The binder covers a patch of NADH dehydrogenase subunit E from Phyllobacteriaceae where two helices and their adjoining loops present basic side chains, exposed backbone and a pair of aromatic rings.

Target sequence: MVEAPVGLQPEDFRQPASIERPETPDDLKAISRIGPKLEQVLNDLGIWTYGQIAGWTAEEVAWADDYLGFKGRIGRDDWIGQAAMLAGGN

Starting binder, a 94-residue minibinder: SEEERDRRIIERYIRRLEAAAGASDDELEAILDEAIAEFRGDDEMYALLHASRYELRAARERRRGGESPPRFSALYVRALRKVLRWVEEDLRRQ

Folding the sequences together gives this model.
């Protein structure tokens, strides 16, 4: 993490890597406050697994926050931490 | 139901975009901004619409050689019709 997202400029934002739909996609709704529509938006971006979200860098978090209009919610809801726990519990 | 309300709201904005086909890009985006504002209390719908606006703005920037042609109304209508299909899918699952 770039220690804090407040130092990132919009040109530093990086769209997270996209993958093809895996044979067994994870249920992203297991992450708190992700519902069916938000899951579909993430799937449309090629985000299907907890491992992907758990590996997001600060630049990728900033991109996703901007894309979704969330203004730091990904960090406040700790999507990365939740995804890491869900990936590890598998 | 809330999904039926969402459907009616999206359909109203589609009709407004269709009626405004000759409007400037800024006027068309303002209509989309009104639709987004209607869903600020619904995080899921807000994110879906905000993502759609992001994609439309990106498409607008890629096409700018200098002017903003009126045909962007069709892109805005298509974006909302995609959202409408999503709401209709949810209704069928009710």
């Amino acid at each position: 993490m770039v220690e804090a997202p407040v130092g990132l400029q919009p040109e530093d934002f990086r769209q997270p890597a996209s993958i093809e739909r895996p044979e067994t996609p994870d249920d992203l709704k297991a992450i708190s406050r992700i519902g069916p529509k938000l899951e579909q938006v993430l799937n449309d971006l090629g985000i299907w697994t907890y491992g992907q979200i758990a590996g997001w860098t600060a630049e990728e978090v900033a991109w996703a926050d901007d894309y979704l209009g969330f203004k730091g919610r990904i960090g406040r809801d700790d999507w990365i931490g939740q995804a890491a726990m869900l990936a590890g519990g598998n | 139901s809330e999904e039926e309300r969402d459907r009616r709201i999206i359909e109203r904005y589609i009709r407004r975009l269709e009626a405004a086909a000759g409007a400037s890009d800024d006027e068309l985006e303002a209509i989309l901004d009104e639709a987004i504002a209607e869903f600020r209390g619904d995080d899921e719908m807000y994110a879906l619409l905000h993502a759609s606006r992001y994609e439309l703005r990106a498409a607008r920037e890629r096409r700018r050689g200098g002017e903003s042609p009126p045909r962007f109304s069709a892109l805005y209508v298509r974006a909302l019709r995609k959202v409408l299909r999503w709401v209709e899918e949810d209704l069928r699952r009710q």

On the target, R33 and R73 offer positive charge, G35 leads into a helix carrying K37, L38 and V41, and a second helix displays W63, Y67 and L68. The binder lays its third helix across this surface, while its fourth reaches target K37 and Q40. All structures and outcomes here are computed predictions, and none is measured. Each round makes one or two swaps in the parent, the best design so far, which is replaced only when a variant outranks it.

## Round 1: position 44

The first swap is E to D at position 44, in the binder's third helix. E44 hydrogen bonds to the backbone of target G35, K37 and L38 and packs against all three. Taken alone, this variant is predicted to bind less tightly than the parent. D44 keeps the hydrogen bonds but stops packing on L38, so the shorter side chain may fit this parent less snugly.

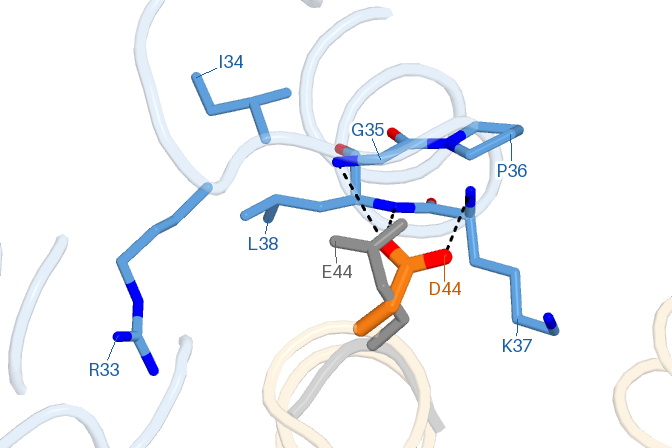
E to D at position 44 near target G35, K37 and L38, with the old side chain gray, the new one orange and target residues blue. The close-ups each come from a single predicted structure, whose polar contacts are dashed; a bond that most other predictions lack is treated as absent in the text.

## Round 2: positions 43 and 51

This round combines D to E at position 43 with A to D at position 51. Binder D43 forms salt bridges with target R33 and R73, and A51 packs on target Y67. The bottom line is much poorer predicted binding, with no reliable model of the complex. A carboxylate pressed against Y67 could be costly to strip of water, though neither swap is tested alone.

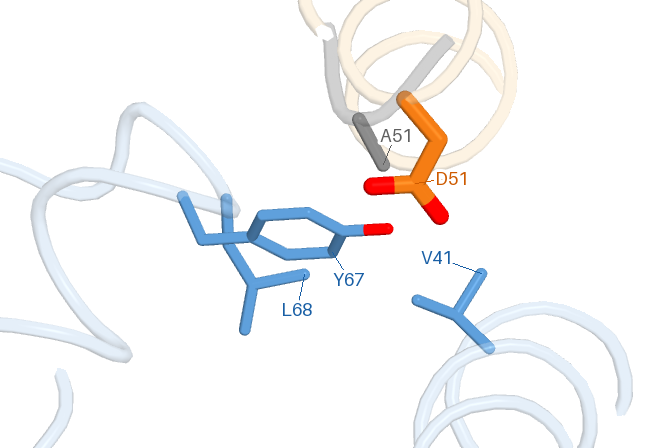
A to D at position 51, laid onto the parent's pose, near target V41, Y67 and L68.

## Round 3: positions 43 and 48

D to E at position 43, the partner of the two target arginines, now accompanies L to Q at position 48, which packs on target K37 and V41. Computed binding is essentially unaltered. E43 retains both salt bridges without packing on R73, and Q48 packs only on V41. Either acid apparently serves at 43, which points suspicion in round 2 toward D51.

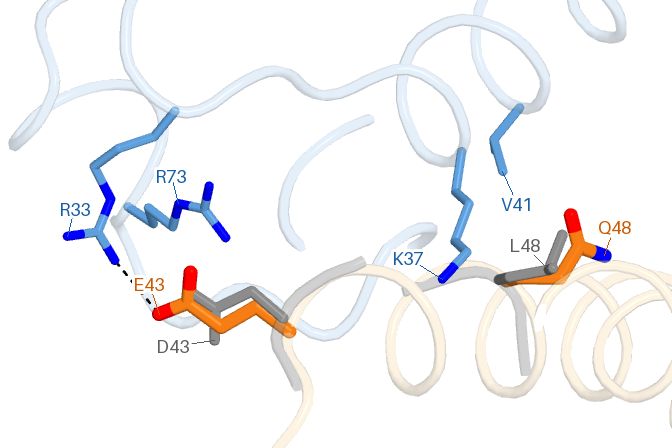
D to E at position 43 and L to Q at position 48, with target R33, K37, V41 and R73.

## Round 4: position 54

The swap is Y to R at position 54. Binder Y54 hydrogen bonds to target W63 and packs on both W63 and Y67. The variant's predicted affinity comes out far behind the parent's, and its placement is uncertain. A flexible, charged side chain probably cannot replace a broad ring against these aromatic residues.

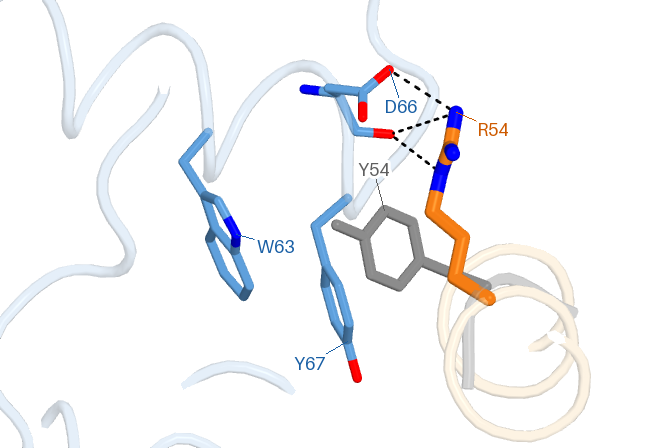
Y to R at position 54, with target W63, D66 and Y67.

## Round 5: position 50

H to L at position 50 changes a binder residue that hydrogen bonds to the backbone of target Y67 and G69 and packs on L68 and G69. It would seem to leave predicted affinity much lower, and no convincing pose emerges. The exposed backbone at the end of this target helix may need a polar neighbour.

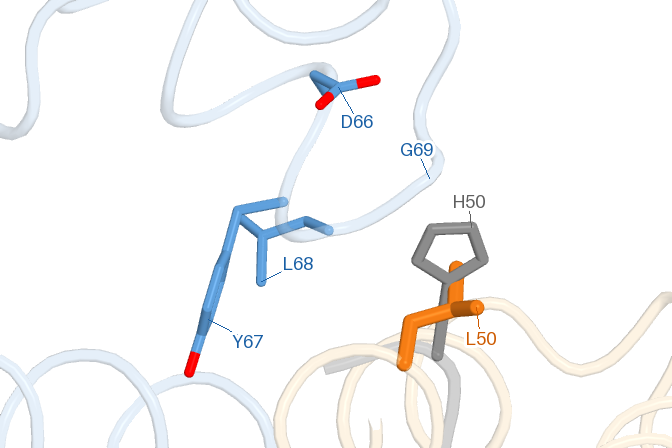
H to L at position 50, with target Y67, L68 and G69.

## Round 6: position 51

A to V at position 51 enlarges the binder side chain resting on target Y67. This variant is expected to bind less tightly than the parent. V51 adds packing on target L68, but binder Y54 loses its hydrogen bond to W63 and binder E55 stops packing on Y67. The branched side chain probably nudges the helix away from its fit.

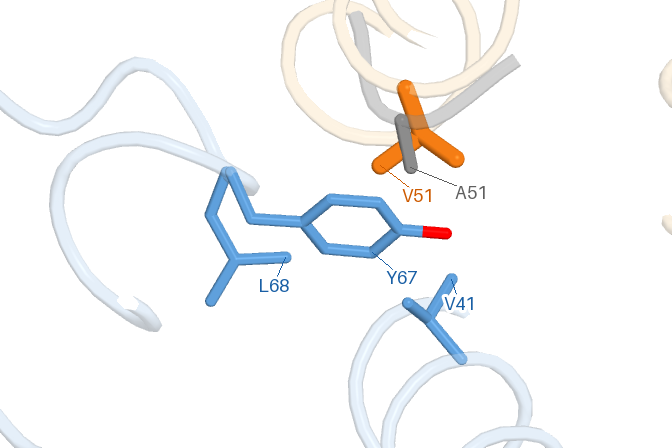
A to V at position 51, with target V41, Y67 and L68.

## Round 7: positions 44 and 46

E to R at position 44 is paired with Y to R at position 46. Binder E44 holds the target backbone around K37, and Y46 packs on target G69. The predicted result is far poorer binding, without a dependable pose. Two added positive charges may be unwelcome on a surface already rich in them, but their shares cannot be separated.

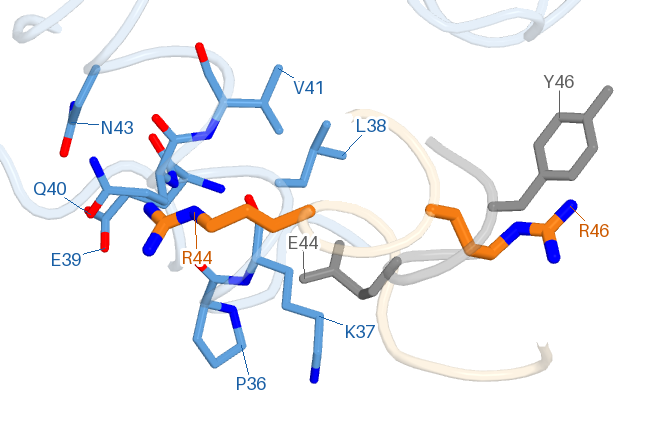
E to R at position 44 and Y to R at position 46, laid onto the parent's pose, with target P36, K37, L38 and Q40.

## Round 8: position 44

E to L at position 44 puts a hydrocarbon in place of the carboxylate bonded to target G35, K37 and L38. Computed binding is much weaker, and the binder finds no trustworthy placement. The first turn of a helix exposes backbone NH groups and a partial positive charge, so the likely cause is that leucine cannot cap it as an acid does.

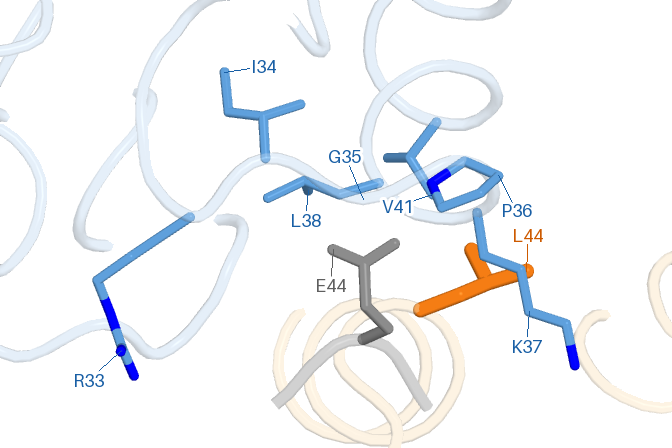
L in place of E at position 44, with target G35, P36, K37 and L38.

## Round 9: positions 44 and 54

Here E to Q at position 44 joins Y to V at position 54, altering the binder's contacts with both the target's G35 to L38 backbone and its W63 and Y67 rings. Predicted affinity falls far behind the parent's, with no settled pose. Glutamine lacks the charge and valine the ring, and either loss could be responsible.

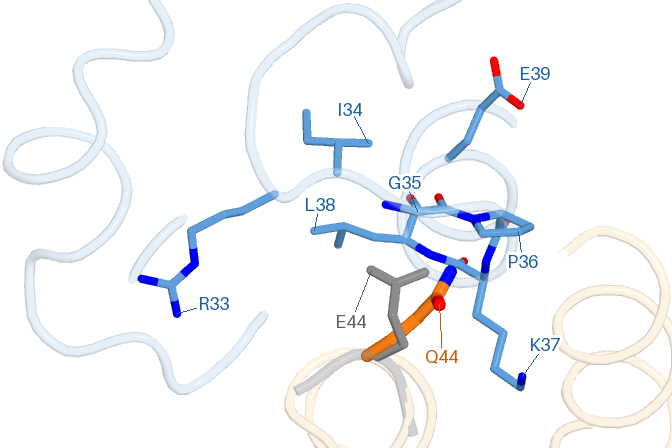
E to Q at position 44, laid onto the parent's pose, with target G35, K37 and L38.

## Round 10: position 44

E to S at position 44 offers a small hydroxyl to the three target backbone groups that glutamate bonds. The swap appears to leave predicted affinity far lower, and the complex is not reliably modelled. Polarity alone seems insufficient, since serine has neither the charge nor the reach of an acid.

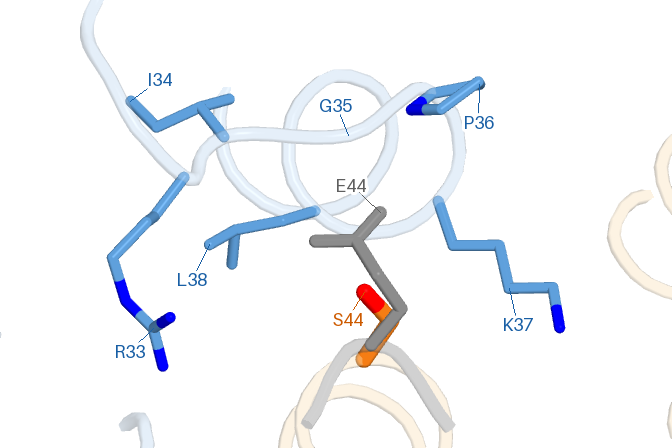
E to S at position 44, with target G35, K37 and L38.

## Round 11: positions 48 and 55

The swaps are L to A at position 48 and E to P at position 55. Binder L48 packs on target K37 and V41, while E55 hydrogen bonds to and packs on target Y67. The variant is predicted to bind about as tightly as the parent. A48 only grazes V41, P55 has no persistent contact, and binder Y54 loses its hydrogen bond to W63. These contacts seem dispensable here, although the tolerance of a helix-disrupting proline is unexplained.

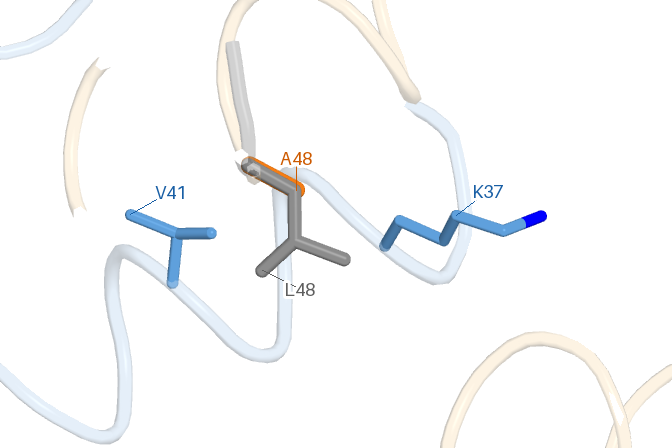
L to A at position 48, with target K37 and V41.

## Round 12: position 54

Y to I at position 54 exchanges the binder ring lying on target W63 and Y67 for a branched aliphatic group. The bottom line is much poorer predicted binding, with no credible pose. Since the hydrogen bond to W63 disappears without net cost in round 11, the flat aromatic surface is probably what both isoleucine and arginine fail to supply.

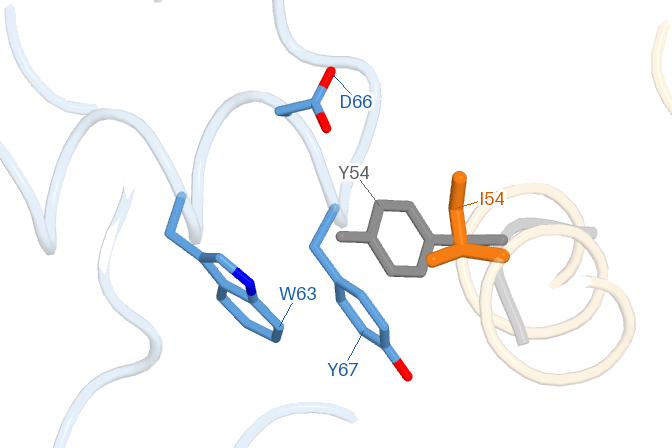
Y to I at position 54, with target W63, D66 and Y67.

## Round 13: positions 50 and 58

H to N at position 50 comes with A to R at position 58, both in the third helix. Binder H50 bonds to the backbone of target Y67 and G69, whereas A58 has no lasting target contact. Computed binding is tighter, and this variant becomes the parent.

N50 packs on target L68 and G69 without the histidine's hydrogen bonds, and R58 brushes target Q15, W63 and Y67. Binder A51 gains a backbone-to-backbone hydrogen bond with Y67. A compact polar residue at 50 may let the helix settle closer, and arginine may extend the interface, but neither can be credited separately.

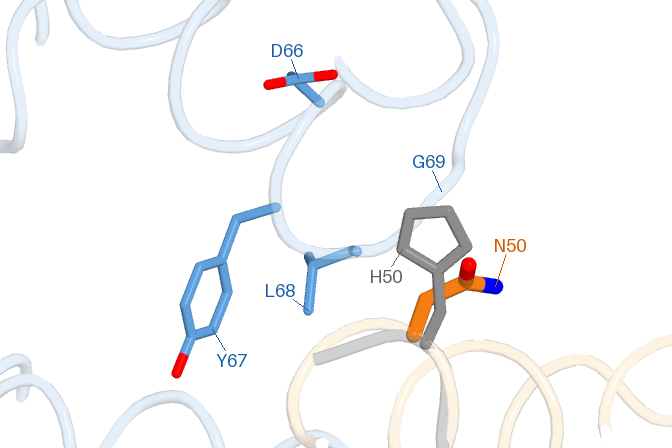
H to N at position 50, with target Y67, L68 and G69.

## Round 14: position 55

E to I at position 55 replaces a binder side chain that bonds to and packs on target Y67. Predicted affinity comes out far behind the new parent's, and the pose is unresolved. Lost contacts alone do not explain this, because proline also gives them up in round 11. Isoleucine's branched bulk may fit badly, though the parents differ too.

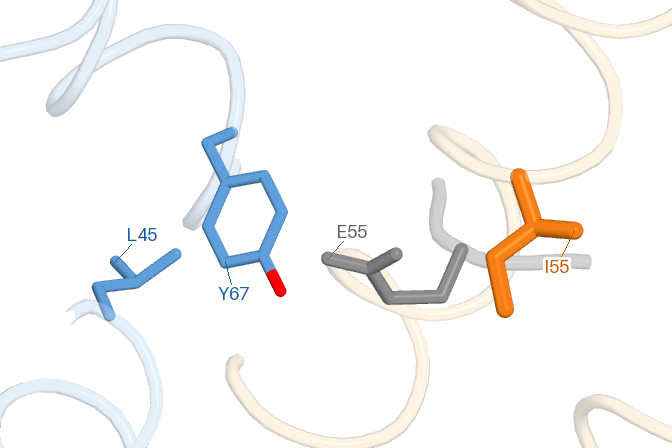
E to I at position 55, with target L45 and Y67.

## Round 15: position 44

E to D at position 44 returns in the new parent, where glutamate still bonds to and packs on target G35, K37 and L38. This time the swap seems to leave predicted affinity where it was. D44 keeps all three hydrogen bonds and packs on P36 in place of L38, while binder A47 picks up L38. That compensation may explain the difference from round 1.

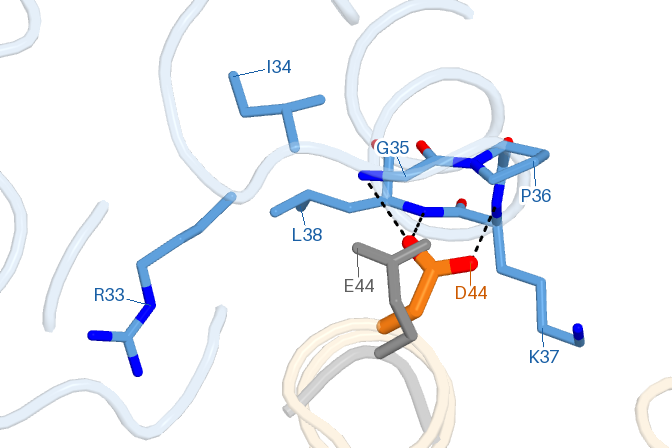
E to D at position 44, with target G35, P36, K37 and L38.

## Round 16: position 72

F to A at position 72 removes a ring from the binder's fourth helix, at a site with no sustained target contact. This variant is predicted to bind more tightly than the parent, and it is carried forward. A72 makes no sustained contact either, so the contacts do not explain the gain. An indirect change in how the binder's helices sit together is possible.

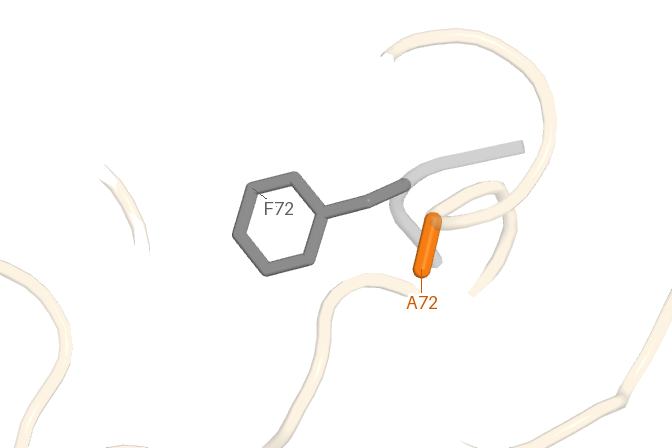
F to A at position 72, with no target residue close enough to be drawn.

## Round 17: position 48

L to M at position 48 alters a binder residue that now only skims target K37 and V41. Predicted binding is essentially unaffected, so the parent stays. M48 packs on both residues, but as with glutamine and alanine, the extent of contact here seems to matter little.

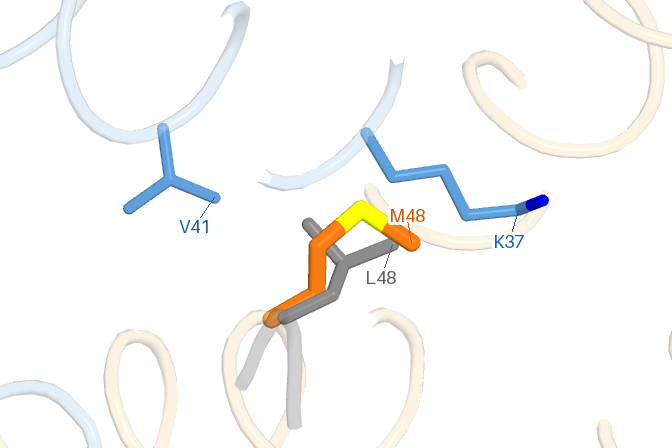
L to M at position 48, with target K37 and V41.

## Round 18: positions 54 and 55

Y to R at position 54 is combined with E to W at position 55. Binder Y54 lies against target W63 and Y67, and E55 bonds to Y67. Computed binding is far weaker, with no well-defined pose. Arginine at 54 is damaging by itself in round 4 and may suffice here, leaving the effect of tryptophan unknown.

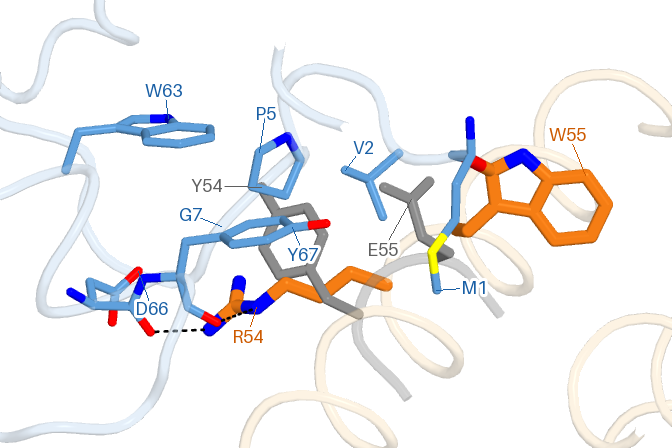
Y to R at position 54 and E to W at position 55, with target W63, D66 and Y67.

## What the target asks of a binder

The best design is the variant from round 16, carrying H to N at position 50, A to R at position 58 and F to A at position 72. It is predicted to bind far better than the start, through a confidently modelled interface.

Final binder: SEEERDRRIIERYIRRLEAAAGASDDELEAILDEAIAEFRGDDEMYALLNASRYELRRARERRRGGESPPRASALYVRALRKVLRWVEEDLRRQ

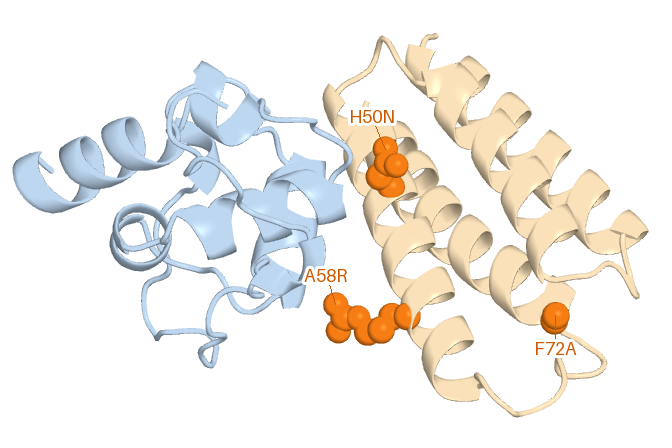
The final complex, with the target pale blue, the binder pale orange and the side chains that differ from the start as orange spheres.

In this model, binder R58 hydrogen bonds to target Q15. On the fourth helix, K82 and D90 form salt bridges with target D44 and K37 respectively, and W86 packs on target P36, K37 and Q40. Binder R40 lies near the like-charged target K71. The contributions of these contacts are not individually tested.

The predictions favor a binder anchored by an acid at 44, with glutamate the safer choice, against the target's G35 to L38 backbone, and by tyrosine at 54 against W63 and Y67. They support alanine at 51 and a polar residue at 50, with asparagine there alongside arginine at 58 the best combination seen. Either acid at 43 pairs with target R33 and R73, position 48 is permissive, and alanine is preferred to phenylalanine at 72. The changes they count against are loss of the acid at 44, loss of the ring at 54, leucine at 50, isoleucine at 55, and added bulk, or probably charge, at 51.